The target was a DNA-binding response regulator of the OmpR family from Sphingobacteriaceae, possibly a single domain of the full protein.

Target sequence: MKRILVIEDDQDIADIVEYALTEKYMVQTQTDNNLILNSIENFTPDLIMLDNQLGQKNAPEIIKQIKSVDAYKNIPFVLFSGHHDIKRIAIEIDADAYLAKPFSLVDLYSCIDLVLTDCA

Starting nanobody (VHH): EVQLQASGGGFVQPGGSLRLSCAASGSIFVFSEIGWFRQAPGKEREFVSAIKMDGSGSSYYADSVKGRFTISRDNSKNTVYLQMNSLRAEDTATYYCAPGQILRSRRGSDYWGQGTQVTVSS

Here is the predicted structure of the unmutated complex.
């Protein structure tokens, strides 16, 4: 079963996304920006969902931190945001896909399925 | 689970036209964006065009196809179309439709479906 890490500092949003994903995937949420690398190490995700705005930090800063670790740099990620220019931001940070809030379950599952690697 | 299927490919001469169809197994409007992608043998899959499924219907095109290709949707037929005009040999590829939000896929062709072959040759 594929493992999805959801990085989102709003607990209500994190809970909604987790609820939507747990039928098909193993899911962990992380709301504390200082614990992201610990979560990746302990959970070993196959995919990261990353909110564009995370308190004091933004997605480019977080992705740079993750990619500084060789073991994590190839984990695919999906950017999700309410930002009107989410497509441009996703391209700039080299995301594998983006999901504009609000997004449907079909958008969510389809994007995750096409972004995930074939191998566990 | 709603799946997308591309069809309508074929053989055409340079300068010719084809219209591709993307049909969904359920309502296509559950997707917020539908895109067309293509892959030629030995090349990476590349973006062609996308359309938002909201009321705006905003459409987007790769530079290589602007002015020649038109993406559209037909609400009554649950289908998205790609009208391809002024076709060139470099447009030869297998064409796929998928959620338009995909920037890079790490999945093999089995997850993208069969696609539809477009061949432009004299």
């Amino acid at each position: 079963m594929k493992r999805i890490l959801v990085i989102e500092d709003d607990q209500d949003i994190a809970d909604i996304v987790e609820y939507a994903l747990t039928e098909k995937y193993m899911v962990q949420t992380q709301t504390d920006n200082n614990l992201i690398l610990n979560s990746i190490e302990n959970f070993t995700p196959d995919l990261i969902m990353l909110d564009n705005q995370l308190g004091q930090k933004n997605a480019p800063e977080i992705i740079k931190q993750i990619k500084s670790v060789d073991a994590y740099k190839n984990i695919p990620f999906v950017l999700f945001s309410g930002h009107h220019d989410i497509k441009r931001i996703a391209i700039e940070i080299d995301a594998d896909a983006y999901l504009a809030k609000p997004f449907s379950l079909v958008d969510l599952y389809s994007c995750i399925d096409l972004v995930l690697t074939d191998c566990a | 689970e709603v799946q997308l299927q591309a069809s309508g490919g074929g053989f055409v001469q340079p300068g010719g036209s084809l219209r591709l169809s993307c049909a969904a197994s359920g309502s296509i409007f559950v997707f917020s964006e539908i895109g067309w992608f293509r892959q030629a043998p030995g090349k990476e899959r590349e973006f062609v065009s996308a359309i938002k499924m909201d009321g705006s219907g905003s459409s987007y095109y790769a530079d290589s196809v602007k002015g020649r290709f038109t993406i559209s949707r037909d609400n009554s037929k649950n289908t998205v179309y790609l009208q391809m005009n002024s076709l060139r040999a470099e447009d030869t590829a297998t064409y796929y439709c998928a959620p338009g939000q995909i920037l890079r896929s790490r999945r093999g062709s089995d997850y993208w479906g069969q696609g539809t072959q477009v061949t432009v040759s004299s």

The site spanned a strand around the target's Tyr98, the acidic loop before it (Asp94, Asp96), and neighboring helices, including the one bearing Cys111 and Leu114. The nanobody met it mainly through CDR3, with help from CDR1. Numbering runs sequentially along each chain, not by an antibody scheme.

All structures and binding changes here were computed, and none were measured at the bench. Each mutant was built on and compared with the best design so far, called the reference.

## Mutant 1: I102Y

The I102Y swap gave a large predicted loss. In CDR3, Ile102 had packed against the target's Cys111 and Leu114, whereas the tyrosine mutant could not be placed reliably. A bulky ring with a hydroxyl may fit poorly on this nonpolar patch.

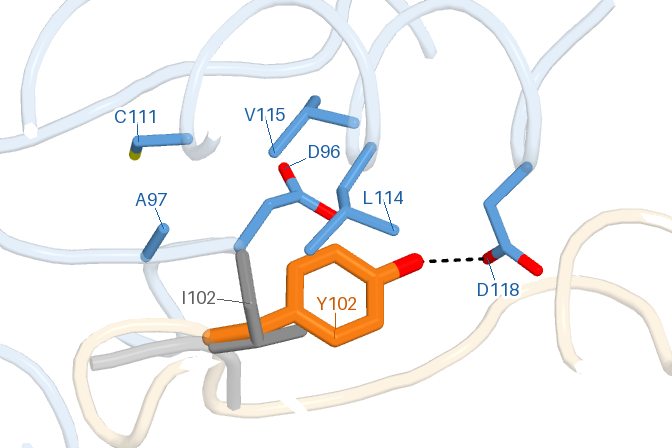
I102Y near Cys111 and Leu114, with the old side chain gray, the new one orange and target residues blue. These views use one predicted model apiece and draw its polar contacts as dashes; only those that persist from model to model count as bonds in the text.

## Mutant 2: I102V and R107Y

Together, I102V and R107Y were predicted to diminish binding sharply. Valine shortened the side chain facing the target's Cys111 and Leu114, while tyrosine removed a CDR3 arginine's salt bridge to the target's Asp118. No dependable pose emerged, and neither swap could be blamed individually.

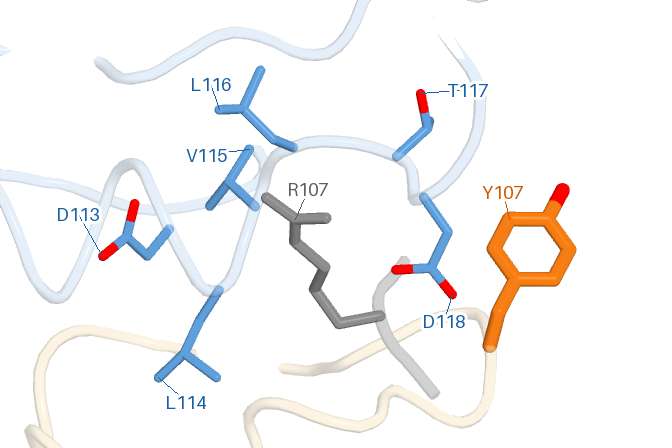
R107Y near Leu114, Leu116 and Asp118, with the mutant laid onto the reference pose.

## Mutant 3: F31M and I102T

With F31M and I102T, the modelled interaction got much weaker. Phe31 in CDR1 had rested on the target's Val106, and threonine made position 102 smaller and more polar. Either swap could have cost hydrophobic packing, but the mutant's placement was too uncertain to tell.

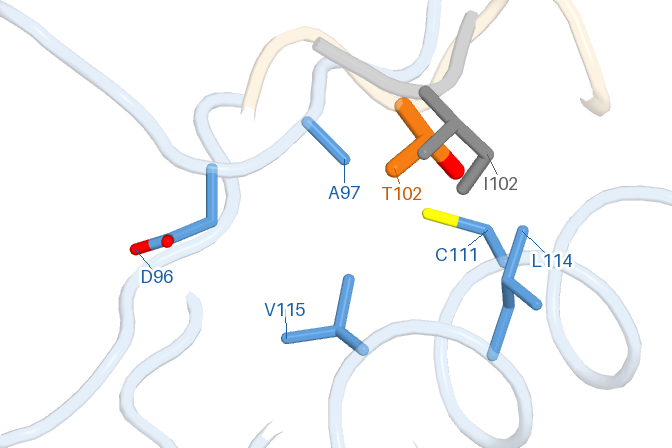
I102T near Cys111, Leu114 and Val115.

## Mutant 4: R106K

R106K was predicted to boost binding, and this mutant became the reference. Arg106 in CDR3 had formed a salt bridge with the target's Asp96, yet lysine made no lasting contact. Elsewhere, the nanobody's Tyr111 began packing on the target's Asp113. These contacts did not clearly explain the result.

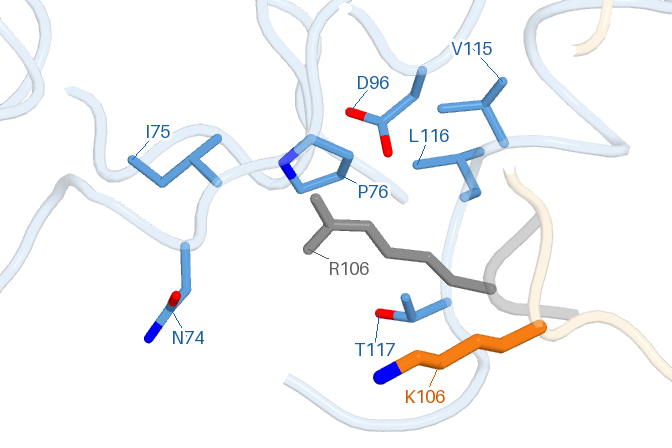
R106K near Asp96, Val115 and Leu116.

## Mutant 5: R107G

R107G was predicted to be strongly deleterious. Arg107 had hydrogen-bonded to the backbone of the target's Asp113 and Leu116, packed on Leu114 and Leu116, and paired with Asp118. Glycine only grazed Val115 and Leu116. The nanobody's Tyr111 picked up packing on Leu114, while its Gln101 lost a hydrogen bond to the target's Asp107. Leaving this acidic stretch without a positive partner was probably costly.

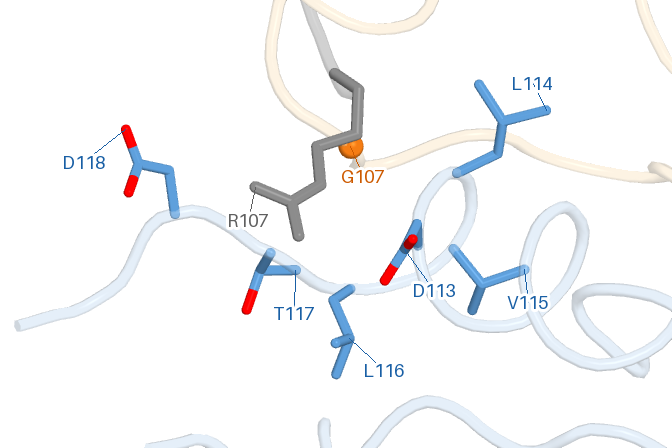
R107G near Asp113, Leu116 and Asp118.

## Mutant 6: E33R

A large predicted loss followed E33R. Glu33 in CDR1 had hydrogen-bonded to the target's Tyr98, and the arginine mutant had no reliable pose. A longer, oppositely charged side chain may be a poor fit beside that tyrosine.

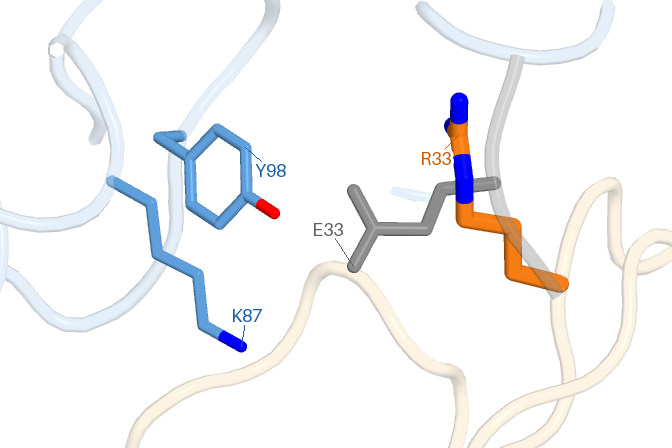
E33R near Lys87 and Tyr98.

## Mutant 7: R107G and Y111R

Combining R107G with Y111R produced a predicted gain, and both swaps joined R106K in the reference. Gly107 again did little. But where Tyr111 in CDR3 had only packed on the target's Asp113, Arg111 formed salt bridges with Asp113 and Asp118, hydrogen-bonded to the Asp113 backbone and packed on Leu116. The nanobody's Pro99 also gained packing on the target's Ser110 and Cys111.

Because Y111R alone separated this mutant from mutant 5, it earned the credit in the Gly107 background. The new arginine seemed to take over the old one's job. That apparently outweighed the lost Gln101 hydrogen bond to Asp107 and the closeness of Arg111 and Arg104 to the target's positive Lys2 and Lys67, respectively.

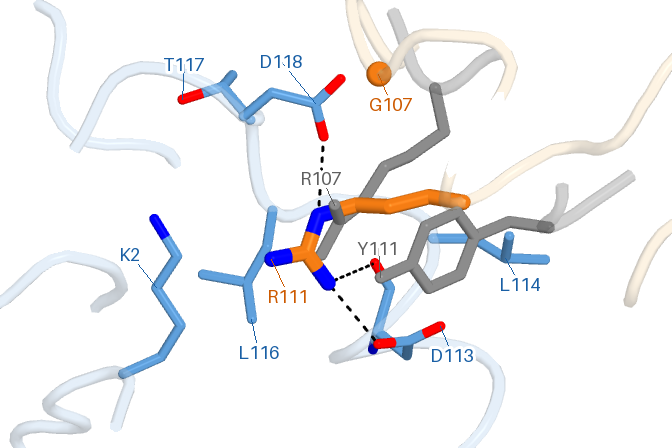
Y111R and R107G near Lys2, Asp113, Leu116 and Asp118.

## Mutant 8: E33K and G100A

The pair E33K and G100A was predicted to diminish binding greatly. Glu33 and CDR3's Gly100 only brushed the target's Tyr98 in the reference, and the mutant could not be positioned with confidence, so contacts explained little. Charge reversal or reduced loop flexibility could have been responsible.

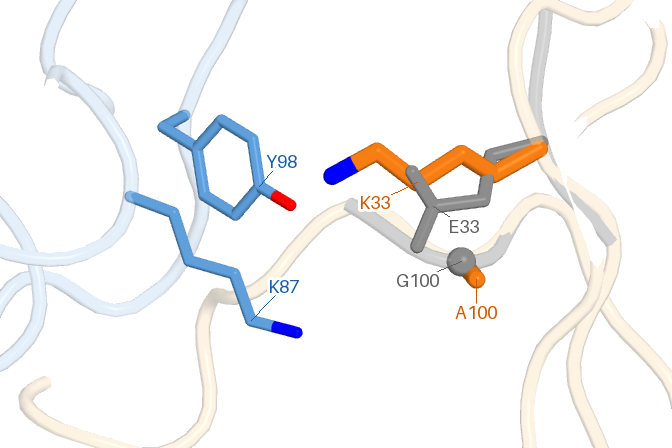
E33K and G100A near Lys87 and Tyr98, with the mutant laid onto the reference pose.

## Mutant 9: L103W

L103W made the modelled interaction far weaker. Leu103 in CDR3 had nestled among the target's Ala90, Ile91, Asp96 and Tyr98, with a backbone hydrogen bond to Asp96. The tryptophan mutant found no trustworthy pose, suggesting that the indole was too large for this recess.

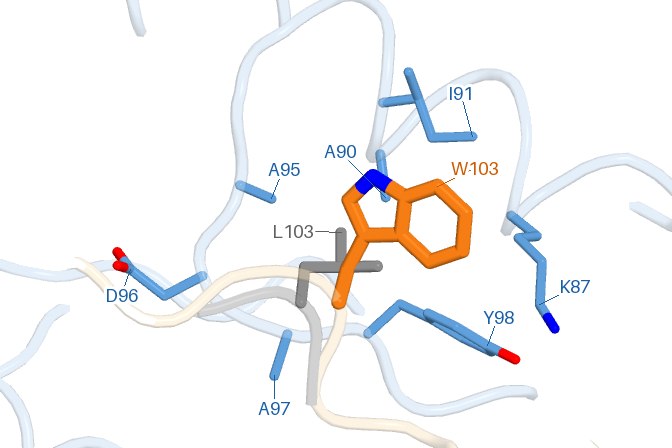
L103W near Ala90, Ile91, Asp96 and Tyr98.

## Mutant 10: Q101W and G108Y

The CDR3 swaps Q101W and G108Y brought a steep predicted loss. Trp101 kept glutamine's backbone hydrogen bond to the target's Tyr98 and its packing on Tyr98 and Cys111. It added packing on Leu99, Ser110 and Leu114 and a hydrogen bond to Asp107. Tyr108, like glycine, hardly met Asp118.

However, the nanobody's Pro99 lost its packing on Ser110 and Cys111, and Ile102 lost Cys111. The indole may have displaced its neighbors, though the swaps were not tested separately.

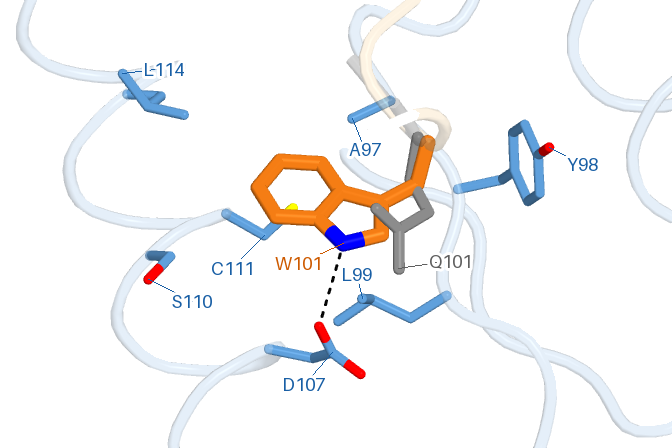
Q101W near Tyr98, Asp107, Ser110, Cys111 and Leu114.

## Mutant 11: I102R

I102R was predicted to be highly deleterious. Ile102 now lay against the target's Val115 as well as Cys111 and Leu114, and the arginine mutant had no credible placement. A long, charged side chain probably suited this hydrophobic patch poorly.

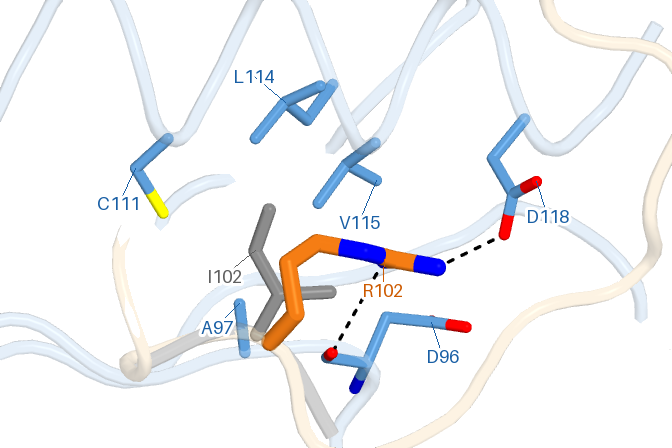
I102R near Cys111, Leu114 and Val115.

## Mutant 12: S105N and R111S

The modelled interaction weakened greatly with S105N and R111S in CDR3. Ser105 had hydrogen-bonded to the backbone of the target's Leu114, but asparagine merely skimmed Asp118. Ser111 traded arginine's salt bridges to Asp113 and Asp118 for a hydrogen bond and packing with Thr117. Pro99, Leu103 and Arg104 of the nanobody also lost contacts. The result was consistent with a need for positive charge here, although either swap may have contributed.

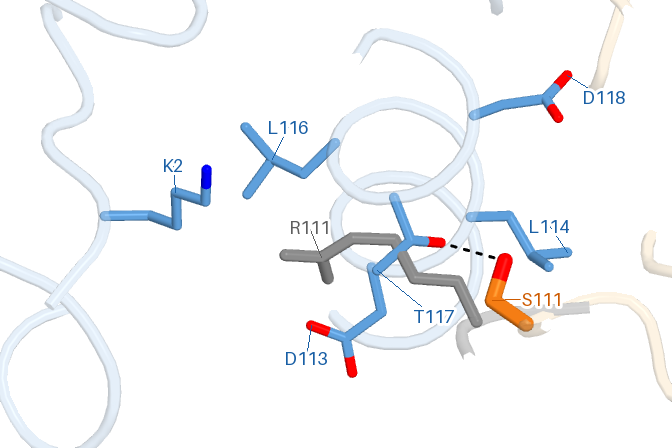
R111S near Asp113, Thr117 and Asp118.

## Mutant 13: G107E

For G107E, the outcome was a large predicted loss. Glycine had lightly touched the target's Leu116, and glutamate held no stable contact. The nanobody's Arg111 stopped packing on Leu116, and Pro99 on Cys111. Negative charge near the target's Asp118, or the loss of glycine's flexibility, may have shifted the loop.

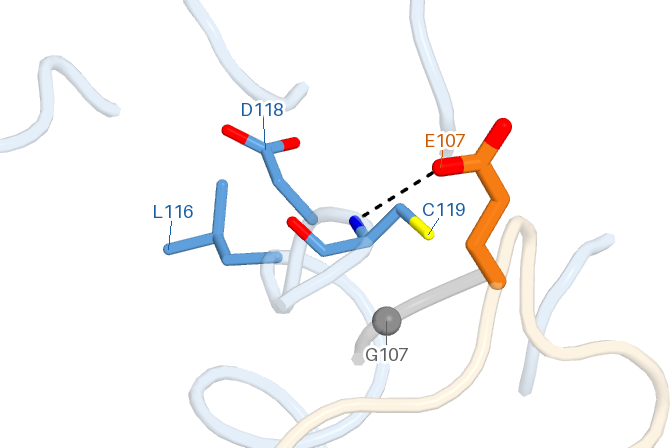
G107E near Leu116, Asp118 and Cys119.

## Mutant 14: E33L and R104Y

E33L with R104Y was predicted to diminish binding severely. Glu33 had scarcely reached the target's Tyr98, whereas Arg104 in CDR3 had formed salt bridges and hydrogen bonds with Asp94 and Asp96. The mutant's pose was unreliable. Losing the charge pairing was a plausible cause, but E33L could not be excluded.

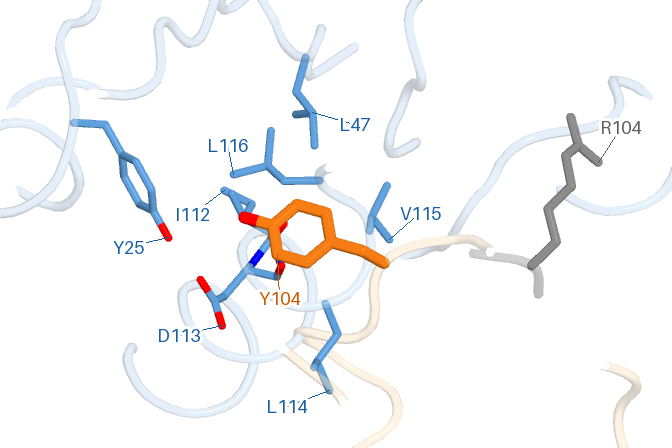
R104Y near Asp113, Leu114 and Val115, with the mutant laid onto the reference pose.

## Mutant 15: L103Y and R104T

L103Y and R104T together yielded a large predicted loss. Tyr103 kept the backbone hydrogen bond to the target's Asp96 but, of leucine's packing partners, retained only Ile91. Thr104 hydrogen-bonded to and packed on Asp96, without arginine's salt bridges or its reach to Asp94. The nanobody's Lys106 paired with Asp96 instead, while Pro99 and Ser105 lost contacts. Poorer packing and reduced charge pairing may both have mattered.

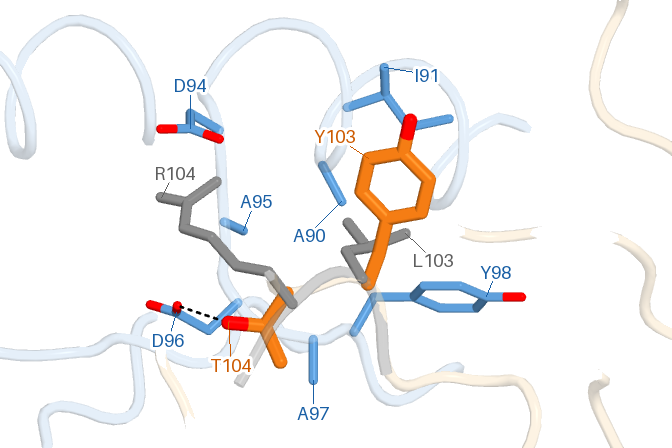
L103Y and R104T near Ile91, Asp94, Asp96 and Tyr98.

## The final design

Mutant 7, carrying R106K, R107G and Y111R, was the best overall. It showed a large predicted gain over the start, with moderate confidence in the modelled interface.

Final sequence: EVQLQASGGGFVQPGGSLRLSCAASGSIFVFSEIGWFRQAPGKEREFVSAIKMDGSGSSYYADSVKGRFTISRDNSKNTVYLQMNSLRAEDTATYYCAPGQILRSKGGSDRWGQGTQVTVSS

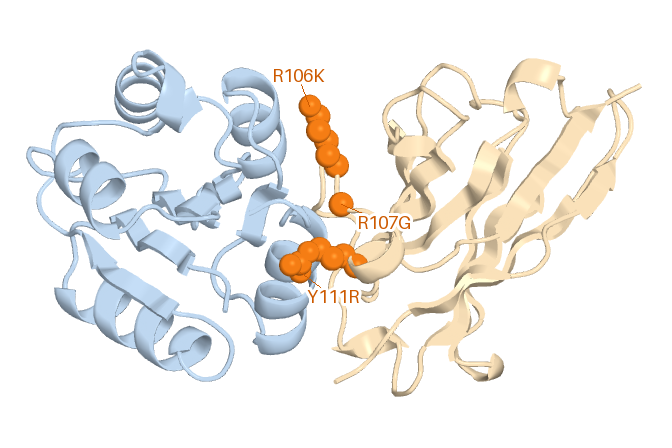
The final complex, with the target pale blue, the nanobody pale orange and side chains that differ from the start as orange spheres.

## What the target wants

The predictions favored a CDR3 with an aliphatic center: Ile102 against the target's Cys111, Leu114 and Val115, and Leu103 among Ala90, Ile91 and Tyr98. Backbone hydrogen bonds from Gln101 to Tyr98, and from Leu103 and Arg104 to Asp96, held the loop along the target. The nanobody's Pro99, Ser105 and Trp112 added contacts around Leu114, while CDR1's Val30, Phe31 and Ser32 covered the target's Val106 and Asp107.

They also favored positive charge at both acidic flanks. Arg104 served Asp94 and Asp96, though it was never swapped alone. The Asp113 to Asp118 stretch called for an arginine, supplied from nanobody position 107 or 111, and Arg111 with Gly107 fared best. At position 106, lysine was preferred to arginine despite making no lasting contact.

The models argued against aromatic or charged replacements for Ile102, large rings at 103, arginine at 33 and glutamate at 107. Smaller residues at 102 and tryptophan at 101 also fared poorly, but only appeared alongside other swaps. Extra contacts at one position did not ensure a predicted gain when its neighbors lost theirs.